Side-chain replacements in a nanobody designed against a SiaC family protein

The target was a bacterial protein containing a SiaC family regulatory phosphoprotein domain, and the sequence used may cover only one domain. The site was a mostly helical surface, with hydrophobic side chains among charged and polar ones.

Target sequence: MEKLYIKPTKSTPEINFDPEKRKLSIRGESYPENSFEFYNPIFKWLEDFFNEISDEEVIFEFEISYLNTSSTKSIMFILDILEEAYEENKKIKINWYYDEDNEFSYEIAENFMEDLNIPFEMIKK

Starting nanobody: QVQLQESGGGLVAAGGSLRLSCAASGNIDRFFILGWYRQAPGKERELVASIRTRRKRKYADSVKGRFTISRDNAKNTVYLAMASLKPEDTAVYYCAAVDMDSDYDDVFEFEPFDYWGQGTQVTVSS

The predicted pose of the binder on its target:
């Protein structure tokens, strides 16, 4: 499976998915005009990735400072892919990195965490 | 332009089963939430079941254990399987959807549905 790297822009985050290390990260801000267009290839990559792995641990890292409404929905779609894989006994851990001064990032992570059974750790930067 | 079209309604005896289908124009992967509402005569429209993205299902208490929502992405279709039907399930059933790109204030608390079907009648005789 090939690595997925998407360079950050002013309105879209960095995507850095390393399938060999099983370290996946999303970093930055997200408010593209068309969230589905940006995120749909990411959804498909993740589906293929979890279909290929077996019992190796996957670390998913978020370092998000802002999400508009449509990006929030897209992140929830990603989290549903992860939770589905977790329910199939894949080993997944989520690390959410936040700045103490960023109330948005902290609050949205808490909302996401409430819906998940995946081990979810909030990490102050 | 998204269109939602329900089918599969009809008359069924109490204790029976029925499966509603909702065909979407275009790719249903673009919908954040797909759901079923119903409205009985003289009553408010109420949520029956919804499925968020791929797996998070929500059901009205009155239908838990009897109804199952599912989606078939290859057919661009969402289903409501209804079992152990009761006369109080008699209503017009509506398919509804929330777009991934729709804009509203609070994605966690309020889910205004962007698209609605025309409805299909389900009548459960005693």
């Amino acid at each position: 499976m090939e690595k997925l790297y998407i360079k950050p822009t002013k309105s879209t985050p960095e995507i850095n998915f390393d399938p060999e290390k099983r370290k996946l990260s999303i970093r930055g801000e997200s408010y593209p005009e068309n969230s589905f267009e940006f995120y749909n290839p990411i959804f498909k990559w993740l589906e293929d990735f979890f279909n290929e792995i077996s019992d190796e641990e996957v670390i998913f890292e978020f370092e998000i400072s802002y999400l508009n409404t449509s990006s929030t929905k897209s992140i929830m779609f990603i989290l549903d892919i992860l939770e589905e894989a977790y329910e199939e006994n894949k080993k997944i851990k989520i690390n959410w990195y936040y700045d103490e001064d960023n109330e948005f990032s902290y609050e949205i992570a808490e909302n996401f965490m409430e819906d998940l059974n995946i081990p979810f750790e909030m990490i102050k930067k | 332009q998204v269109q939602l079209q329900e089918s599969g309604g009809g008359l069924v005896a109490a204790g029976g089963s029925l499966r509603l289908s909702c065909a979407a124009s275009g790719n249903i992967d673009r919908f954040f939430i797909l759901g079923w509402y119903r409205q009985a005569p003289g009553k408010e429209r109420e949520l029956v079941a919804s499925i968020r993205t791929r797996r998070k299902r929500k059901y009205a208490d009155s239908v838990k254990g009897r109804f199952t929502i599912s989606r078939d992405n290859a057919k661009n279709t969402v289903y409501l399987a209804m079992a152990s039907l009761k006369p109080e399930d008699t209503a017009v059933y509506y398919c509804a959807a929330v777009d991934m790109d729709s804009d509203y204030d609070d994605v966690f608390e309020f889910e205004p549905f962007d698209y609605w079907g025309q409805g299909t009648q389900v009548t459960v005789s005693s």

Every structure and every effect on binding described here was predicted by computer, and none was measured. Residues are numbered sequentially along each chain, not by an antibody scheme. Each variant was compared with the baseline, the best design up to that point.

The variant p.Arg54His/p.Met100Glu ranked far worse than the starting design. In CDR2, Arg54 had formed salt bridges with target Glu47 and Glu84, while Met100 in CDR3 had rested against target Phe43, Lys73, Ser74 and Phe77. The variant could not be placed reliably. A carboxylate probably suited that partly aromatic patch poorly, but the two replacements were not separated.

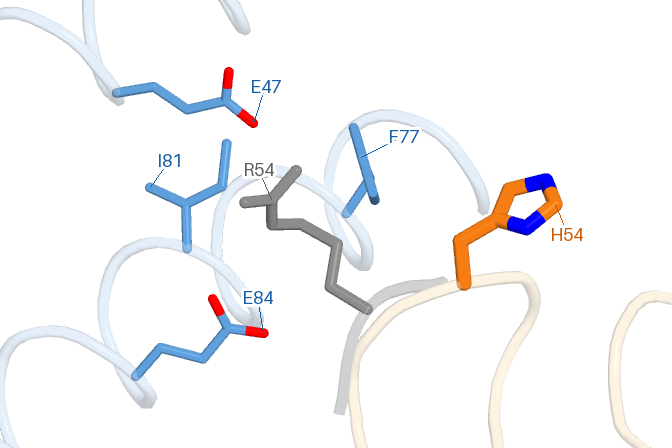
The replacement p.Arg54His, with the old side chain gray, the new one orange, and target Glu47, Phe77, Ile81 and Glu84 blue. Dashes in these pictures mark polar contacts in a single prediction; the text counts only contacts that most of the models share.

With p.Phe32Ile/p.Asp101Gln, the nanobody was predicted to bind more weakly. Ile32 in CDR1 kept the contacts with target Lys73 and Met76. In CDR3, Asp101 had hydrogen-bonded to the backbone of target Ser35 and Phe36; the longer glutamine reached target Asn34 but kept only the Ser35 bond. Binder Arg55 also lost its salt bridge to target Asp80.

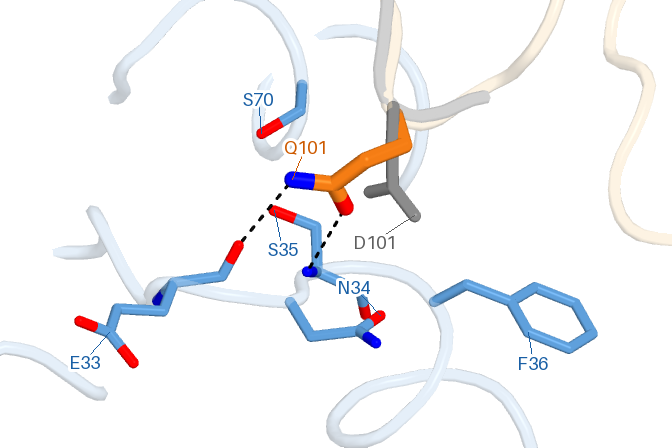
The replacement p.Asp101Gln with target Asn34, Ser35 and Phe36.

The combination p.Lys56Phe/p.Asp99Lys/p.Phe108Arg was predicted to impair binding. Lys56 had paired with target Asp115, Asp99 had made a backbone hydrogen bond to target Lys73, and Phe108 had lain against target Thr72, Met76, Ile108, Asn111 and Phe112. New positive charges near that lysine and hydrophobic patch may have been unfavorable, but no dependable model of the complex emerged.

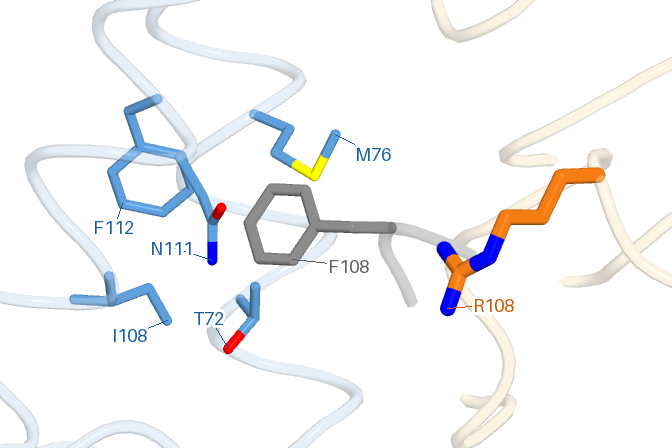
The replacement p.Phe108Arg, laid onto the earlier design's pose, with target Thr72, Met76, Ile108, Asn111 and Phe112.

Next, p.Asp29Phe/p.Val98Glu ranked worse. Both original residues had only grazed the target. Phe29 in CDR1 now met target Phe43, Glu47 and Phe77, and Glu98 in CDR3 formed a salt bridge with target Lys73. However, binder Asp99 lost its bond to that lysine and Met100 its contact with target Ser74, so the additions may have disturbed the seating of CDR3.

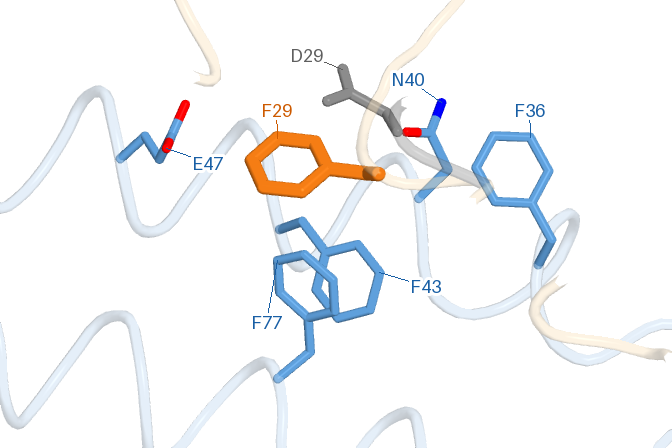
The replacement p.Asp29Phe with target Phe36, Phe43, Glu47 and Phe77.

The single replacement p.Tyr104Val left the ranking about the same. Tyr104 in CDR3 had made a backbone hydrogen bond to target Thr69, which valine merely brushed. The aromatic ring appeared dispensable.

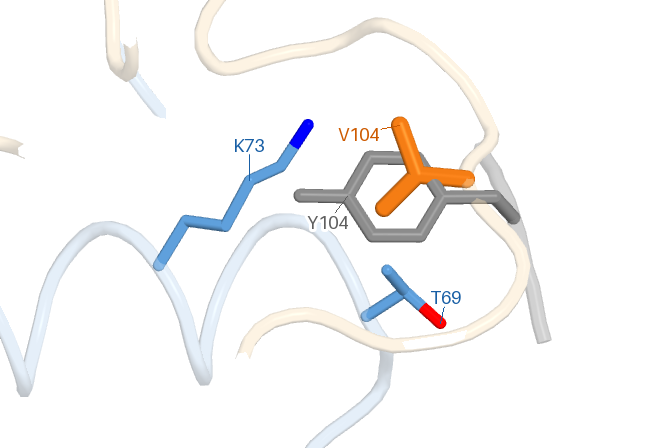
The replacement p.Tyr104Val with target Thr69 and Lys73.

Predicted binding hardly changed with p.Tyr104Trp/p.Phe108Leu. Trp104 only skimmed target Lys73, and Leu108 made no lasting contact where phenylalanine had covered the patch around target Met76. The contacts did not explain why this loss was tolerated.

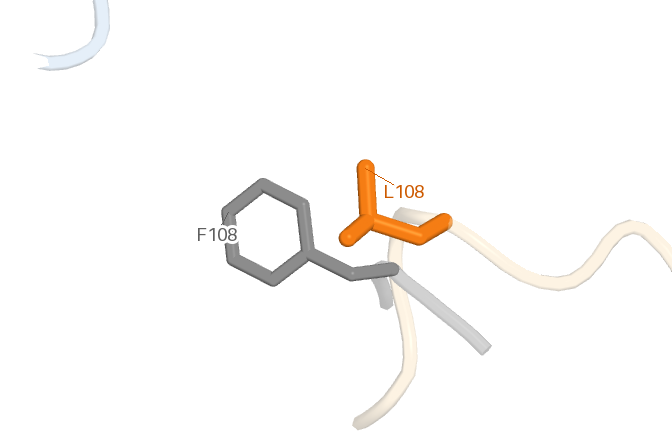
The replacement p.Phe108Leu, with the old binder laid onto the new pose and no target residue close enough to draw.

The replacement p.Asp101Asn was predicted to improve binding. Asn101 kept both hydrogen bonds to the backbone of target Ser35 and Phe36, and added packing and a hydrogen bond with target Asn34. Binder Met100 also gained contact with target Phe36. Asparagine has the reach of aspartate but can donate as well as accept hydrogen bonds, which plausibly suited this spot; the longer glutamine had kept only one backbone bond. This variant became the baseline.

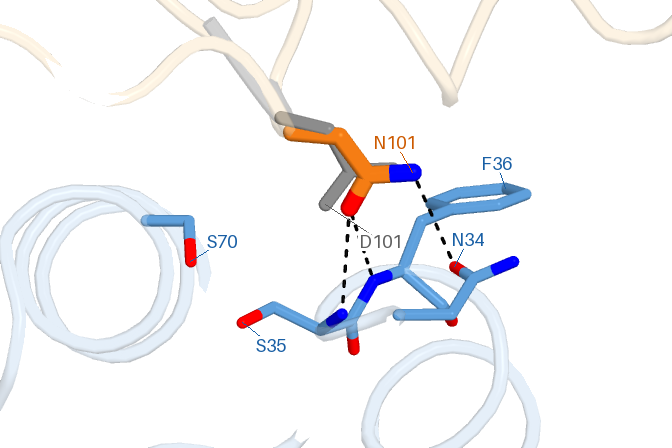
The replacement p.Asp101Asn with target Asn34, Ser35, Phe36 and Ser70.

On that background, p.Asp29Glu/p.Asp103Glu/p.Glu111Leu ranked better. Asp103 in CDR3 had hydrogen-bonded only to target Thr69, whereas Glu103 bonded to target Asn68, Thr69 and Ser70, including the backbone of the last two. The extra methylene apparently brought the carboxylate to the start of a helix, where free backbone NH groups welcome a negative charge. Glu29, like the baseline's aspartate, touched target Phe36 and paired with target Lys44, and binder residue 111 had no stable contact before or after. All three replacements were carried forward.

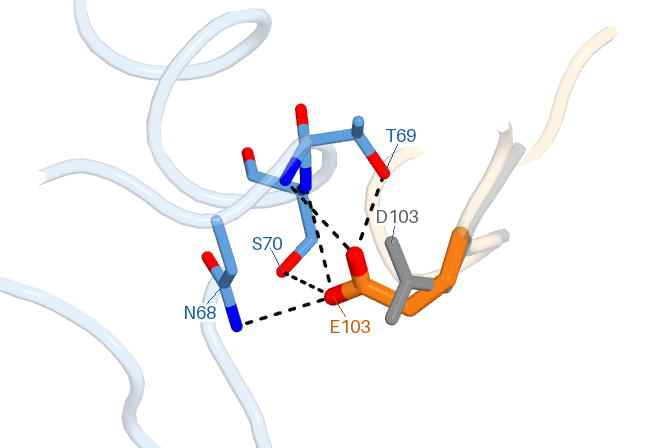
The replacement p.Asp103Glu with target Asn68, Thr69 and Ser70.

The pair p.Phe32Tyr/p.Tyr104Leu was predicted to diminish binding. Tyr32 stayed against target Lys73 and Met76 but lost Phe77, and Leu104 gave up the backbone bond to target Thr69. Since position 104 had tolerated other side chains, the added hydroxyl beside a hydrophobic surface was the likelier cause, though it was not tested alone.

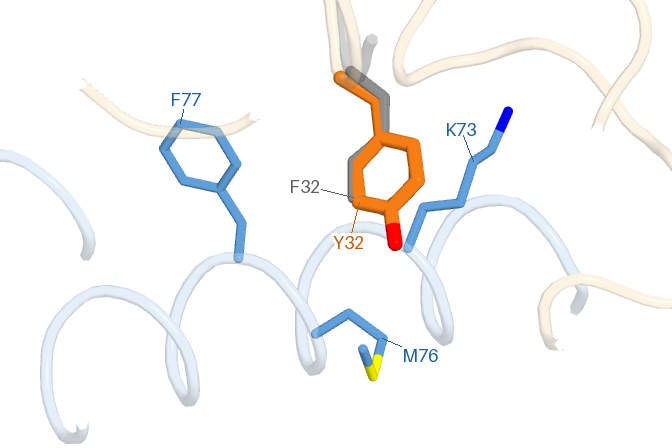
The replacement p.Phe32Tyr with target Lys73, Met76 and Phe77.

Restoring both aspartates, p.Glu29Asp/p.Glu103Asp, ranked worse. Asp29 lost the salt bridge to target Lys44, and Asp103 kept only a marginal contact with target Thr69 in place of the hydrogen-bond network. With Leu111 unchanged, the longer acid evidently mattered at one or both positions.

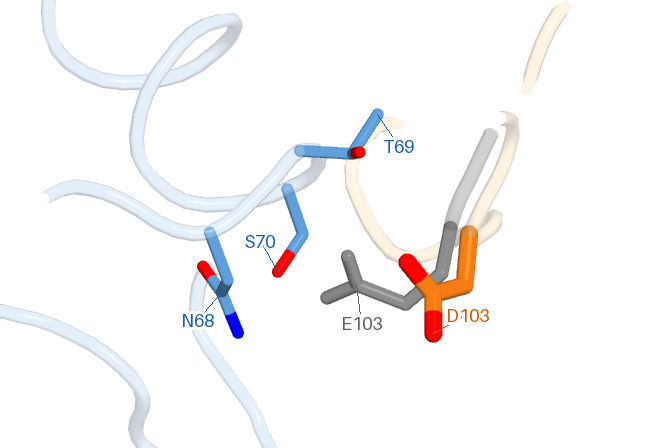
The replacement p.Glu103Asp with target Asn68, Thr69 and Ser70.

The variant p.Arg54Lys/p.Ser102His ranked about level with the baseline. Lys54 lost the arginine's salt bridge to target Glu47, perhaps offset by a new one between binder Arg55 and target Glu87. His102 in CDR3 preserved the serine's backbone hydrogen bond to target Lys73.

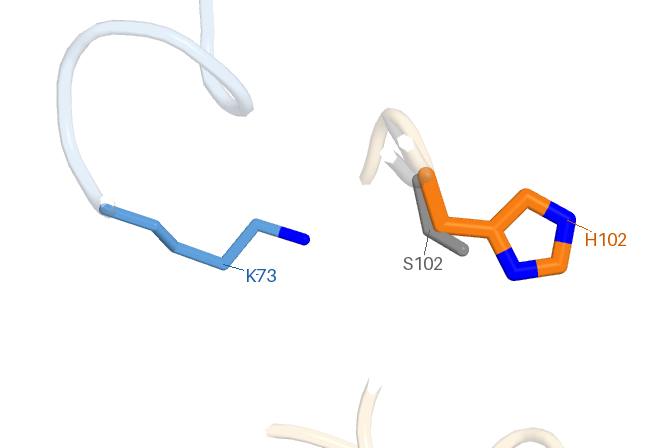
The replacement p.Ser102His with target Lys73.

A nanobody carrying p.Ile33Val/p.Asp105Gly was predicted to bind more tightly. Residue 33 in CDR1 made no persistent contact in either form, and residue 105 in CDR3 only grazed target Thr69. Elsewhere, binder Arg52 gained contact with target Met76, Leu111 with target Lys73, and Arg55 a backbone bond to target Glu84, while two bonds to target Thr69 disappeared. The benefit was presumably indirect, perhaps from smaller residues letting the loops settle differently. Both replacements joined the baseline.

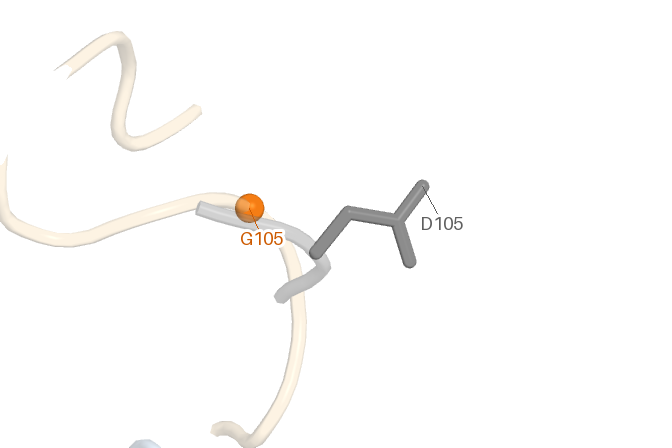
The replacement p.Asp105Gly, with the old binder laid onto the new pose and no target residue close enough to draw.

The variant p.Asn27Leu/p.Ser102Lys was predicted to bind more weakly. Leu27 in CDR1 lost a faint contact with target Phe36, while Lys102 retained the backbone bond to target Lys73. Repulsion between the lysines was possible, but the contacts gave no clear cause.

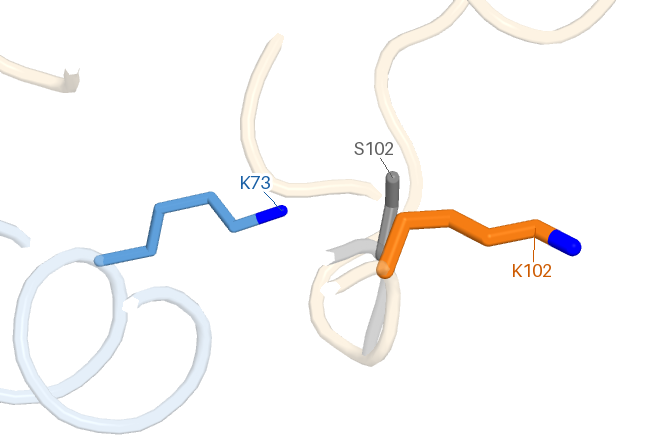
The replacement p.Ser102Lys with target Lys73.

The charge reversal p.Glu109Lys made little difference to predicted binding. Neither side chain engaged the target consistently from this CDR3 position, although binder Arg55 lost its backbone bond to target Glu84.

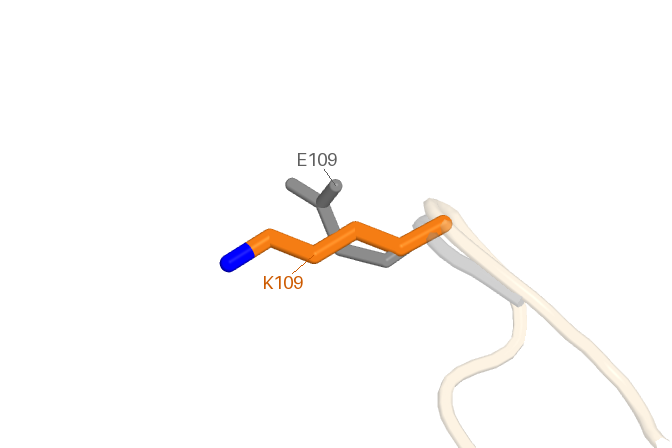
The replacement p.Glu109Lys, with no target residue close enough to draw.

On its own, p.Ser102Tyr ranked worse. The backbone bond to target Lys73 persisted, and no change in contacts accounted for the result. Histidine had been tolerated in an earlier pair, so any limit on bulk here was probably not strict.

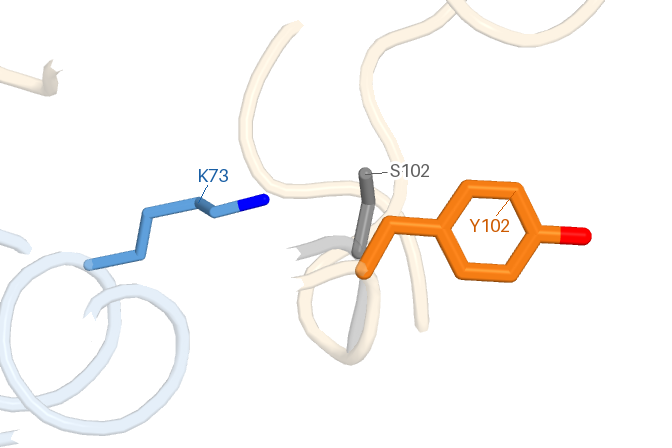
The replacement p.Ser102Tyr with target Lys73.

With p.Glu29Leu, the ranking was essentially unchanged. Leucine still lay against target Phe36 but could not pair with target Lys44, while binder Arg52 and Lys56 gained salt bridges to target Asp115. The Lys44 bridge thus seemed optional, hinting that Glu103 had been the more important of the two glutamates.

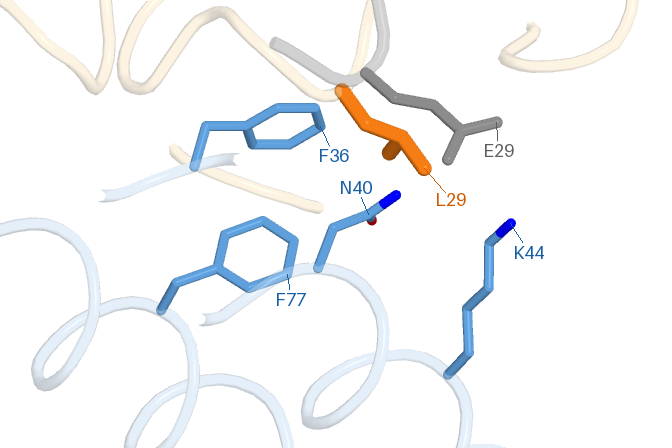
The replacement p.Glu29Leu with target Phe36, Asn40, Lys44 and Phe77.

The best design overall was p.Asp29Glu/p.Ile33Val/p.Asp101Asn/p.Asp103Glu/p.Asp105Gly/p.Glu111Leu. It ranked far better than the start, and its interface was predicted with confidence.

Final nanobody: QVQLQESGGGLVAAGGSLRLSCAASGNIERFFVLGWYRQAPGKERELVASIRTRRKRKYADSVKGRFTISRDNAKNTVYLAMASLKPEDTAVYYCAAVDMNSEYGDVFEFLPFDYWGQGTQVTVSS

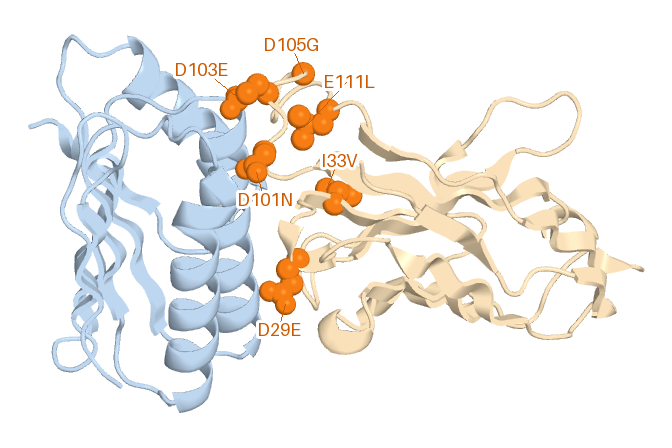
The whole final complex, with the target pale blue, the binder pale orange, and side chains that differ from the start as orange spheres.

The predictions favored a binder with a hydrophobic center and polar side chains of suitable length around it. Binder Phe32, Met100 and Val107 together covered target Phe36, Phe43, Met76 and Phe77, and Phe108 extended that cover, though leucine was tolerated there in one pair. Backbone bonds from binder residues 99 and 102 held target Lys73, while Arg52, Thr53 and Arg55 met the acidic target residues Asp80, Glu84 and Glu88. The clearest preferences were for a short amide at binder position 101 and, less directly, glutamate at 103, with Val33 and Gly105 favored as a pair. Positions 29, 104 and 109 allowed some variety. The predictions argued against tyrosine at 102 and, from combined replacements only, against new charges at 100 or 108, lysine at 99 or 102, and the loss of Phe32.